# Reshaping a nanobody against a bacterial SPASM domain protein

The surface this nanobody covers is mostly helical, with loops along its edge, and it mixes charged side chains with hydrophobic ones. It belongs to a bacterial 4Fe4S-binding SPASM domain-containing protein.

Target sequence: MSRRPPCAGLWNTPMVHVDGDLTTCCLDEHLENRLGNLREHSLAELWEGETIQRWRLAQVEGRFEDSGPLCTRCNWQSAGAYPPDKVQAWLRRFRDRHGS

Starting nanobody: QVQLVESGGGLVRTGGSLRLSCAASGSDDIFVYMKWYRQAPGLQREWIATIYLSGIVKYASSVEGRFTGSRENEETVYLYLNNLEPEDTAVYYCEVFSLLRYRYYWGQGTQVTVSS

Computed backbone of the complex, before any changes:
């Protein structure tokens, strides 16, 4: 109960602002979690890119200070959690892409 | 059933070194971190280090610079104890967190004794 879960938004909420900037959260008014711009990069490139994968791993490990900057001040008890079985599946795929 | 086995403890002189290991088995879970604790007789258990799946290691201030944690693989971590002092005498335990089961598991511990 006391352990903060990974936020579902990092997997399920590719939020695009009107100018094409991609972030992880609909509440990111100031683009603190900006991943890049869709006029310059594809959604797949950004949503599977190193930055968001690093943020996802940090949250899975409980290291929220090393994840997206917006997430350090989030009202996380009101946010949706990424389910444990999906986190485990993601970890297996992440492990396969990054070696042993 | 998750099982943890610590090993590598023993008797060493002041200034000596040891390598502790912790191996987890009995589950297909991916353990996102493994922690080292120690407990000296009559004292509360003290957190020593956290070794994350990513390879990042965080240390208690009391041991930083002398102890080094590392991960061999998803199930095995080491704790290198250098420049040991009699105050480091304790039983050293490891702890894992199972994300799938959302719970912690502990080993039986390994004794480290540092003589003057």
């Amino acid at each position: 109960m006391s352990r903060r879960p990974p936020c579902a938004g990092l997997w399920n909420t590719p939020m695009v602002h009107v100018d094409g900037d991609l972030t992880t959260c609909c509440l990111d008014e100031h683009l603190e979690n900006r991943l890049g711009n869709l006029r310059e990069h594809s959604l797949a490139e950004l949503w599977e890119g190193e930055t968001i994968q690093r943020w996802r791993l940090a949250q899975v490990e409980g290291r929220f200070e090393d994840s997206g900057p917006l997430c350090t001040r989030c009202n996380w008890q009101s946010a949706g959690a990424y389910p444990p079985d999906k986190v485990q599946a993601w970890l297996r795929r992440f492990r396969d892409r990054h070696g042993s | 059933q998750v099982q943890l086995v610590e090993s590598g403890g023993g008797l060493v002189r002041t200034g000596g070194s040891l390598r502790l290991s912790c191996a987890a088995s009995g589950s297909d879970d991916i353990f996102v971190y493994m922690k080292w604790y120690r407990q000296a007789p009559g004292l509360q258990r003290e957190w020593i280090a956290t070794i994350y799946l990513s390879g990042i290691v965080k240390y208690a201030s009391s041991v930083e610079g002398r102890f080094t944690g590392s991960r061999e693989n998803e199930e095995t971590v080491y704790l290198y104890l250098n420049n040991l002092e009699p105050e480091d005498t304790a039983v050293y335990y490891c702890e894992v967190f199972s994300l799938l089961r959302y719970r912690y598991y502990w080993g039986q511990g390994t004794q480290v004794t540092v003589s003057s």

Nothing here comes from experiment: structures and binding effects alike are computed predictions. Residues are numbered sequentially along each chain, without an antibody numbering scheme.

In the starting model, the nanobody's first binding loop, CDR1, lies against target Val60, Glu61, Leu91 and Arg92. CDR2 meets target Glu61, Arg63 and Glu65, while CDR3 reaches Arg3 and Gln88. Glu74, in the binder's framework, forms a salt bridge with target Arg95. Each candidate is built on and compared with the best design so far, called the reference.

Candidate 1. Y102R replaces a CDR3 tyrosine that only grazes target Arg3. When it is introduced into the reference, predicted binding holds steady, and the mutation is not kept. The arginine just brushes target Pro84, so one marginal contact seems to replace another.

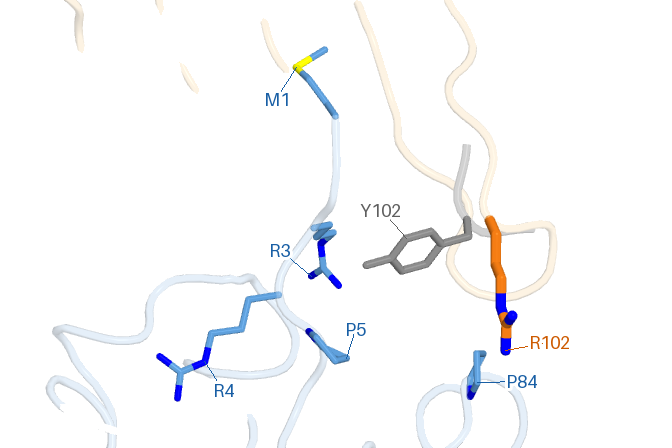
Y102R near target Arg3, Pro5 and Pro84, with the old side chain gray, the new one orange and target residues blue. Only one of the repeated predictions is pictured each time, with dashes for its possible hydrogen bonds; the description keeps to bonds found in a majority of the models.

Candidate 2. L100I changes a CDR3 leucine that rests on target Gln88. In simulations, the variant is predicted to bind about as favorably as the reference, which stays. Isoleucine reaches target Pro84 and Asp85 as well as Gln88, but the wider contact brings no evident benefit.

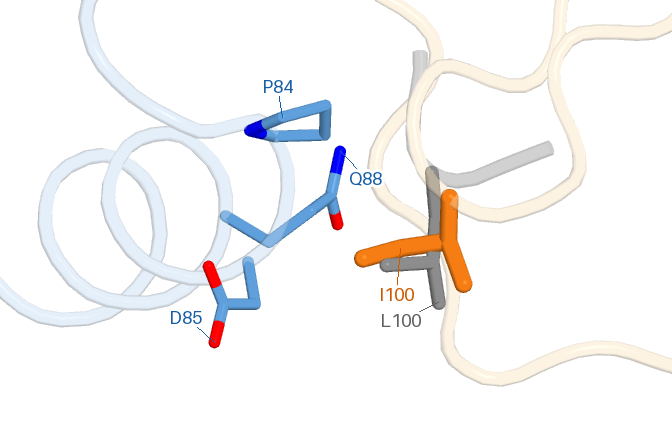
L100I beside target Pro84, Asp85 and Gln88.

Candidate 3. Y52E+S54G alters CDR2, where Tyr52 lies against target Glu61 and Arg63, and Ser54 hydrogen-bonds to Glu61 through both backbone and side chain. What the pair does to predicted binding is reduce it sharply, and it is dropped. The model finds no reliable placement for the binder. An acid near target Glu61 and the loss of the serine hydroxyl are both plausible causes.

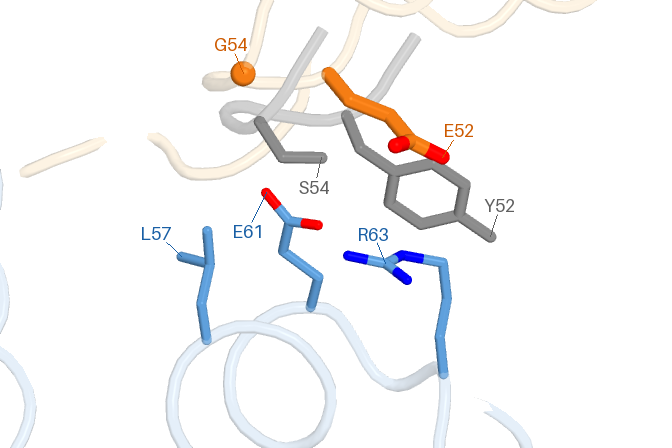
Y52E+S54G with target Leu57, Glu61 and Arg63.

Candidate 4. I56W enlarges a CDR2 side chain that leans on target Arg63. If tested, it is expected to come out far behind the reference, so Ile56 stays. No dependable complex emerges, perhaps because the bulky indole cannot fit beside the arginine.

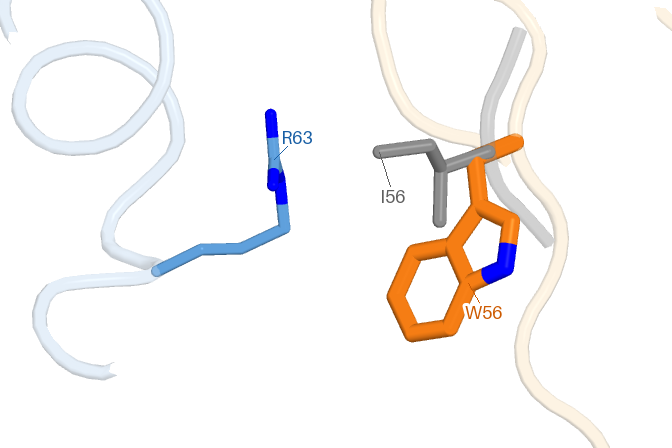
I56W next to target Arg63.

Candidate 5. I30F+Y102W changes CDR1 Ile30, which sits on target Leu91 and Arg92, and CDR3 Tyr102, which skims target Arg3. With both in place, predicted binding declines, and neither is kept. Phe30 adds contacts with target Gln88 and Arg95, Trp102 settles on target Pro5 and Pro84, and binder Lys58 gains a salt bridge to target Asp66. Binder Val32, however, leaves target Val60. The larger rings may shift the binder, though the contacts do not clearly explain the decline.

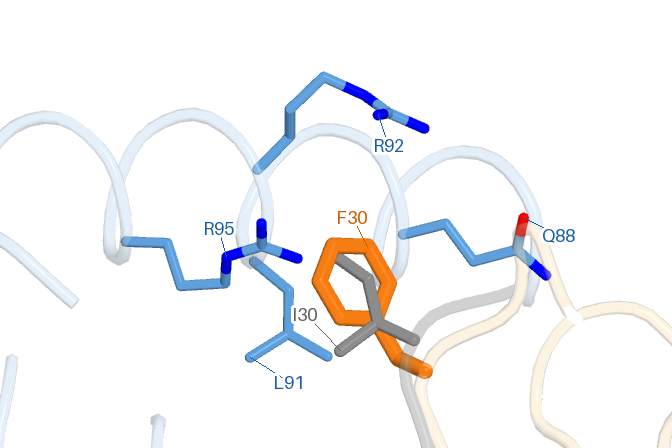
I30F among target Gln88, Leu91, Arg92 and Arg95.

Candidate 6. K58Y+Y102P replaces the CDR2 lysine that pairs with target Glu65 and the CDR3 tyrosine near target Arg3. The modelled variant binds less favorably than the reference and is set aside. Tyr58 hydrogen-bonds to target Asp66, while Pro102 makes no lasting contact. The cost could lie in the lost charge pair, in proline's constraint on the loop, or in both.

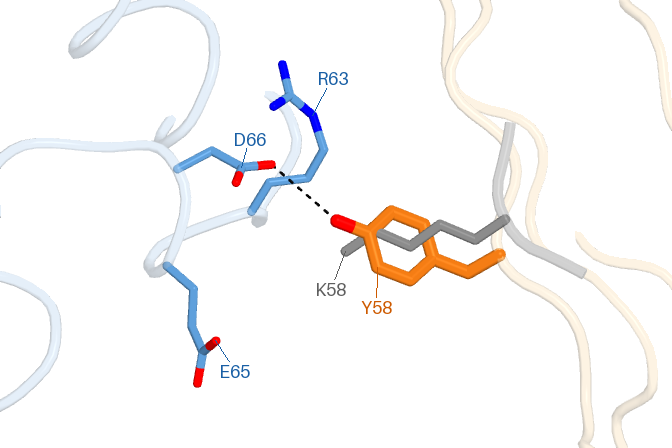
K58Y with target Arg63, Glu65 and Asp66.

Candidate 7. I30Q puts a polar amide where binder Ile30 meets target Leu91 and Arg92. Its computed effect is to reduce binding, so isoleucine remains. Gln30 keeps only the Leu91 contact. Binder Leu53 gains contacts with target Leu91 and Arg95, but binder Val32 loses target Val60. A compact hydrophobic side chain probably suits this patch better.

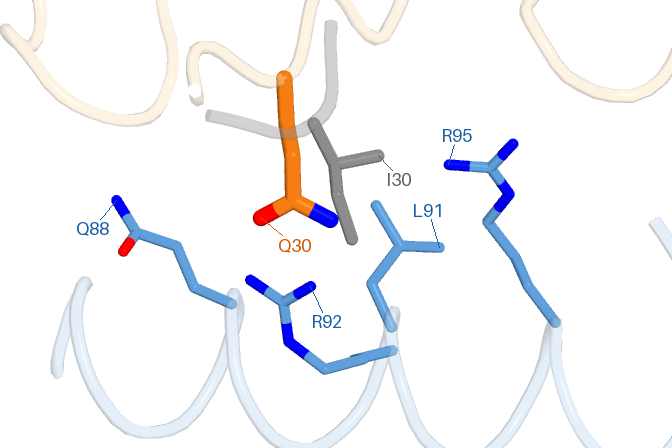
I30Q facing target Gln88, Leu91, Arg92 and Arg95.

Candidate 8. Y102F removes just the hydroxyl from binder Tyr102, which lightly touches target Arg3. The prediction puts it behind the reference, and it is not adopted. Phenylalanine holds no stable contact with the target. Since arginine is tolerated here, this peripheral position may prefer a side chain with a polar end.

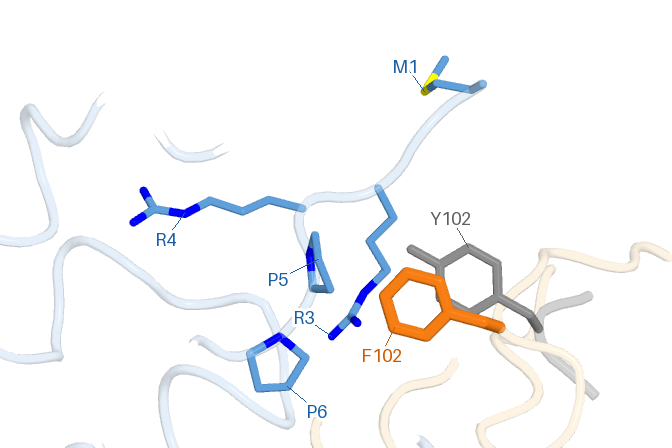
Y102F near target Met1, Arg3, Arg4, Pro5 and Pro6.

Candidate 9. S54A+L99K changes the CDR2 serine bonded to target Glu61 and a CDR3 leucine loosely surrounded by target Arg3, Val60, Pro84, Val87 and Leu91. When the pair enters the reference, predicted binding falls steeply, and it is discarded. The binder cannot be placed with confidence. Alanine lacks the hydrogen-bonding hydroxyl and lysine brings charge into largely nonpolar surroundings, so either could be responsible.

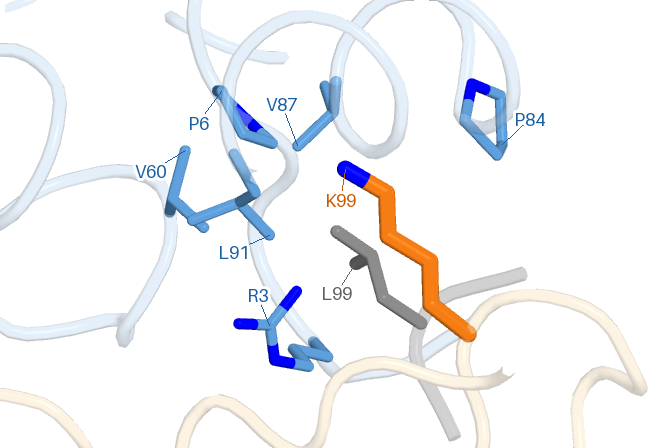
L99K, laid onto the earlier design's pose, among target Arg3, Val60, Pro84, Val87 and Leu91.

Candidate 10. Y33E swaps an acid for a CDR1 tyrosine in faint contact with target Arg3 and Glu61. In simulations, the variant is predicted to bind more favorably, and it becomes the reference. Glu33 forms a salt bridge with Arg3 and lies against Glu61. Elsewhere, binder Leu53 meets target Leu91, binder Lys58 pairs with target Asp66, and binder Leu99 makes a backbone hydrogen bond to target Gln88, while binder Val32 loses target Val60. Turning a glancing contact into a charge pair is the likely source of the gain.

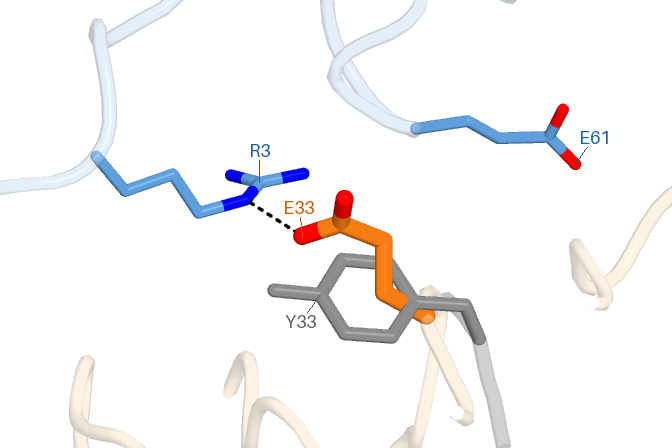
Y33E with target Arg3 and Glu61.

Candidate 11. D29S+L53I changes CDR1 Asp29, which has no persistent target contact, and CDR2 Leu53, which touches target Leu91 and makes a backbone hydrogen bond to Glu61. What the pair does to predicted binding is improve it, and both join Y33E in the new reference. Ile53 has packing contacts and backbone hydrogen bonds with target Glu61 and Arg95. Ser29 only grazes target Gln88, but its neighbors Asp28 and Ile30 gain backbone hydrogen bonds to that residue as binder Leu99 loses its own. Binder Val32 also comes off Glu61. Both loops may be better seated, though neither mutation can be credited alone.

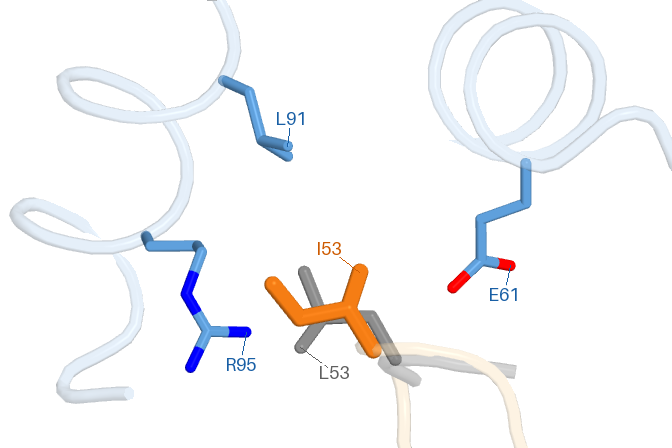
L53I with target Glu61, Leu91 and Arg95.

Candidate 12. S54D+K58Q replaces two CDR2 residues, the serine bonded to target Glu61 and the lysine now paired with target Asp66. If tested, it is expected to trail the reference by a wide margin, so it is dropped. Asp54 touches target Leu57 and forms a salt bridge with Arg63, but puts its negative charge close to Glu61. Gln58 merely skims target Glu65, and binder Leu100 leaves target Gln88. Repulsion and the lost lysine bridge probably outweigh the new contacts.

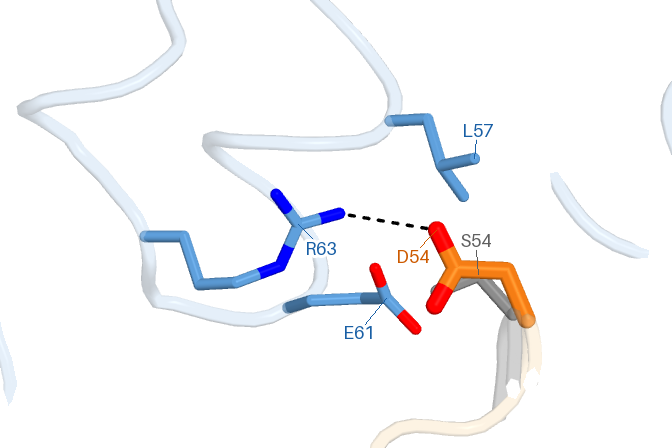
S54D beside target Leu57, Glu61 and Arg63.

Candidate 13. Y52W+I53Y enlarges binder Tyr52, which lies on target Glu61 and Arg63, and binder Ile53, which holds target Glu61 and Arg95. With these introduced, predicted binding is about unchanged, and the reference stands. Trp52 keeps both contacts and hydrogen-bonds to the Glu61 backbone, while Tyr53 trades Arg95 for target Leu91. Binder Val32 and Leu99 gain packing, but binder Tyr104 loses its contact with target Arg3. The gains and losses appear to cancel.

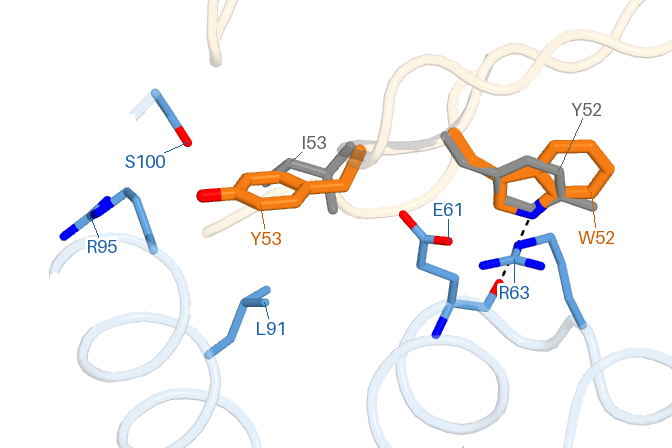
Y52W+I53Y with target Glu61, Arg63, Leu91 and Arg95.

Candidate 14. I30T+F97R changes binder Ile30, now nestled against target Gln88, Leu91 and Arg92, and CDR3 Phe97, which rests on target Arg3. The modelled variant binds far less favorably than the reference and is rejected. Its bound arrangement is uncertain. The new arginine may repel Arg3, and threonine offers less nonpolar surface than isoleucine, but their effects cannot be separated.

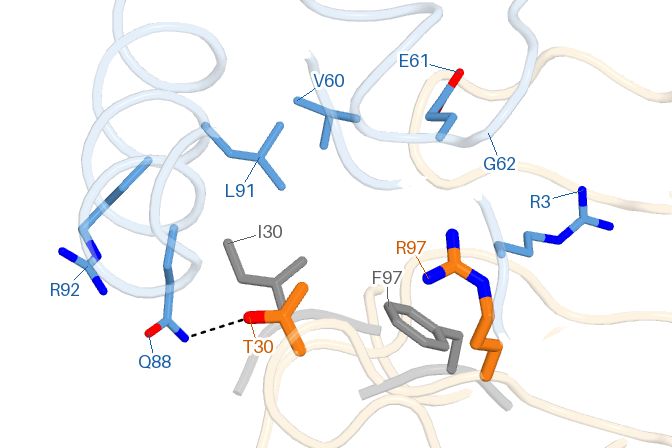
I30T+F97R with target Arg3, Gln88, Leu91 and Arg92.

Candidate 15. E33L substitutes a hydrophobic residue for the binder glutamate paired with target Arg3. Its predicted effect is to weaken binding, so Glu33 stays. Leucine makes only slight contact with target Arg3 and Glu61, and binder Tyr104 slips off Arg3. Together with the tyrosine comparison, this suggests that negative charge is what matters here.

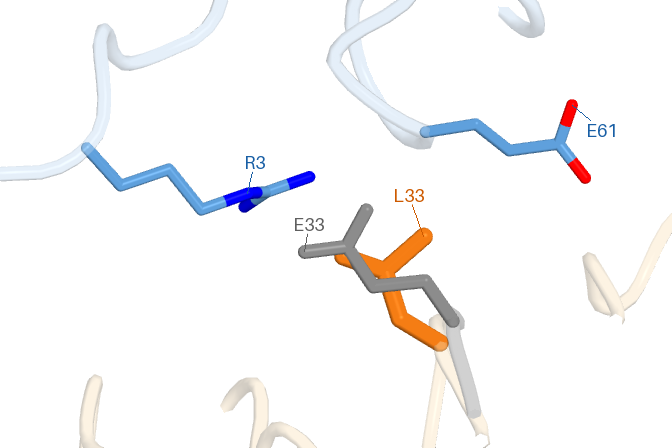
E33L near target Arg3 and Glu61.

Candidate 16. S29R+I53T alters binder Ser29, at the edge of target Gln88, and binder Ile53, set against target Glu61 and Arg95. It is predicted to finish far behind the reference and is not kept. Thr53 retains that packing and hydrogen-bonds to Arg95, though the backbone bond to that residue goes. Arg29 finds no steady partner. Binder Asp28 and Ile30 lose their backbone bonds to Gln88 as Leu99 regains one, and Ile30 leaves target Leu91. A loosened CDR1 may explain the drop, with either mutation a possible cause.

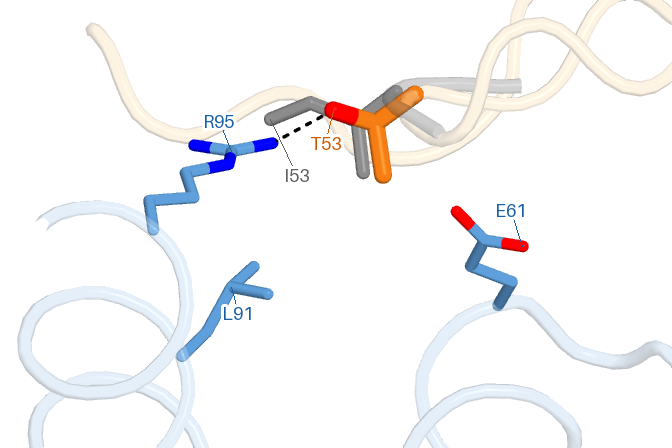
I53T beside target Glu61, Leu91 and Arg95.

Candidate 17. Y52P replaces the CDR2 ring lying across target Glu61 and Arg63. When it is introduced, computed binding declines greatly, and the reference is retained. No trustworthy bound structure results. Proline removes the aromatic surface that tyrosine and tryptophan share, and it may also distort the loop.

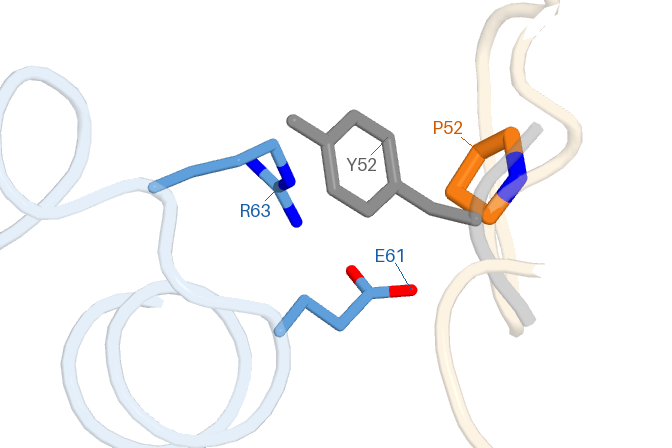
Y52P with target Glu61 and Arg63.

The best design overall is candidate 11, which carries D29S+Y33E+L53I. It is predicted to bind far better than the starting nanobody, with moderate confidence in the modelled interface.

Final nanobody: QVQLVESGGGLVRTGGSLRLSCAASGSDSIFVEMKWYRQAPGLQREWIATIYISGIVKYASSVEGRFTGSRENEETVYLYLNNLEPEDTAVYYCEVFSLLRYRYYWGQGTQVTVSS

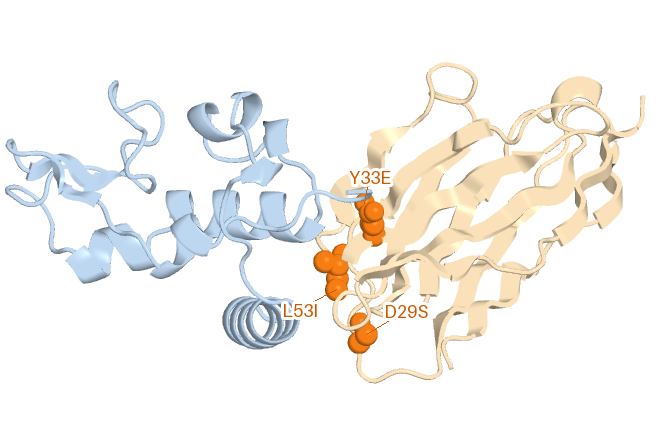
The whole final complex, with the target pale blue, the binder pale orange and the side chains changed by D29S+Y33E+L53I as orange spheres.

Against this target, the predictions favor a binder that matches its charges and holds its helices with hydrogen bonds. Target Arg3 is best met by an acid at binder position 33, supported by aromatic Phe97 and Tyr104. Around target Glu61, the favored CDR2 has an aromatic ring at 52, a sizable hydrophobic residue such as isoleucine at 53, and serine at 54. Binder Lys58 pairs with target Asp66, and binder Glu74 with target Arg92 and Arg95. The helix bearing target Gln88 and Leu91 is served by aliphatic side chains at binder positions 30, 99 and 100, and by backbone hydrogen bonds from CDR1.

Single mutations argue against glutamine at binder position 30, leucine at 33, proline at 52, tryptophan at 56 and phenylalanine at 102. Less certainly, since the evidence comes from paired mutations, the predictions disfavor like charges beside target Glu61 or Arg3, a charge at binder position 99, and the loss of binder Ser54 or Lys58. Extra contacts alone are no assurance of better predicted binding.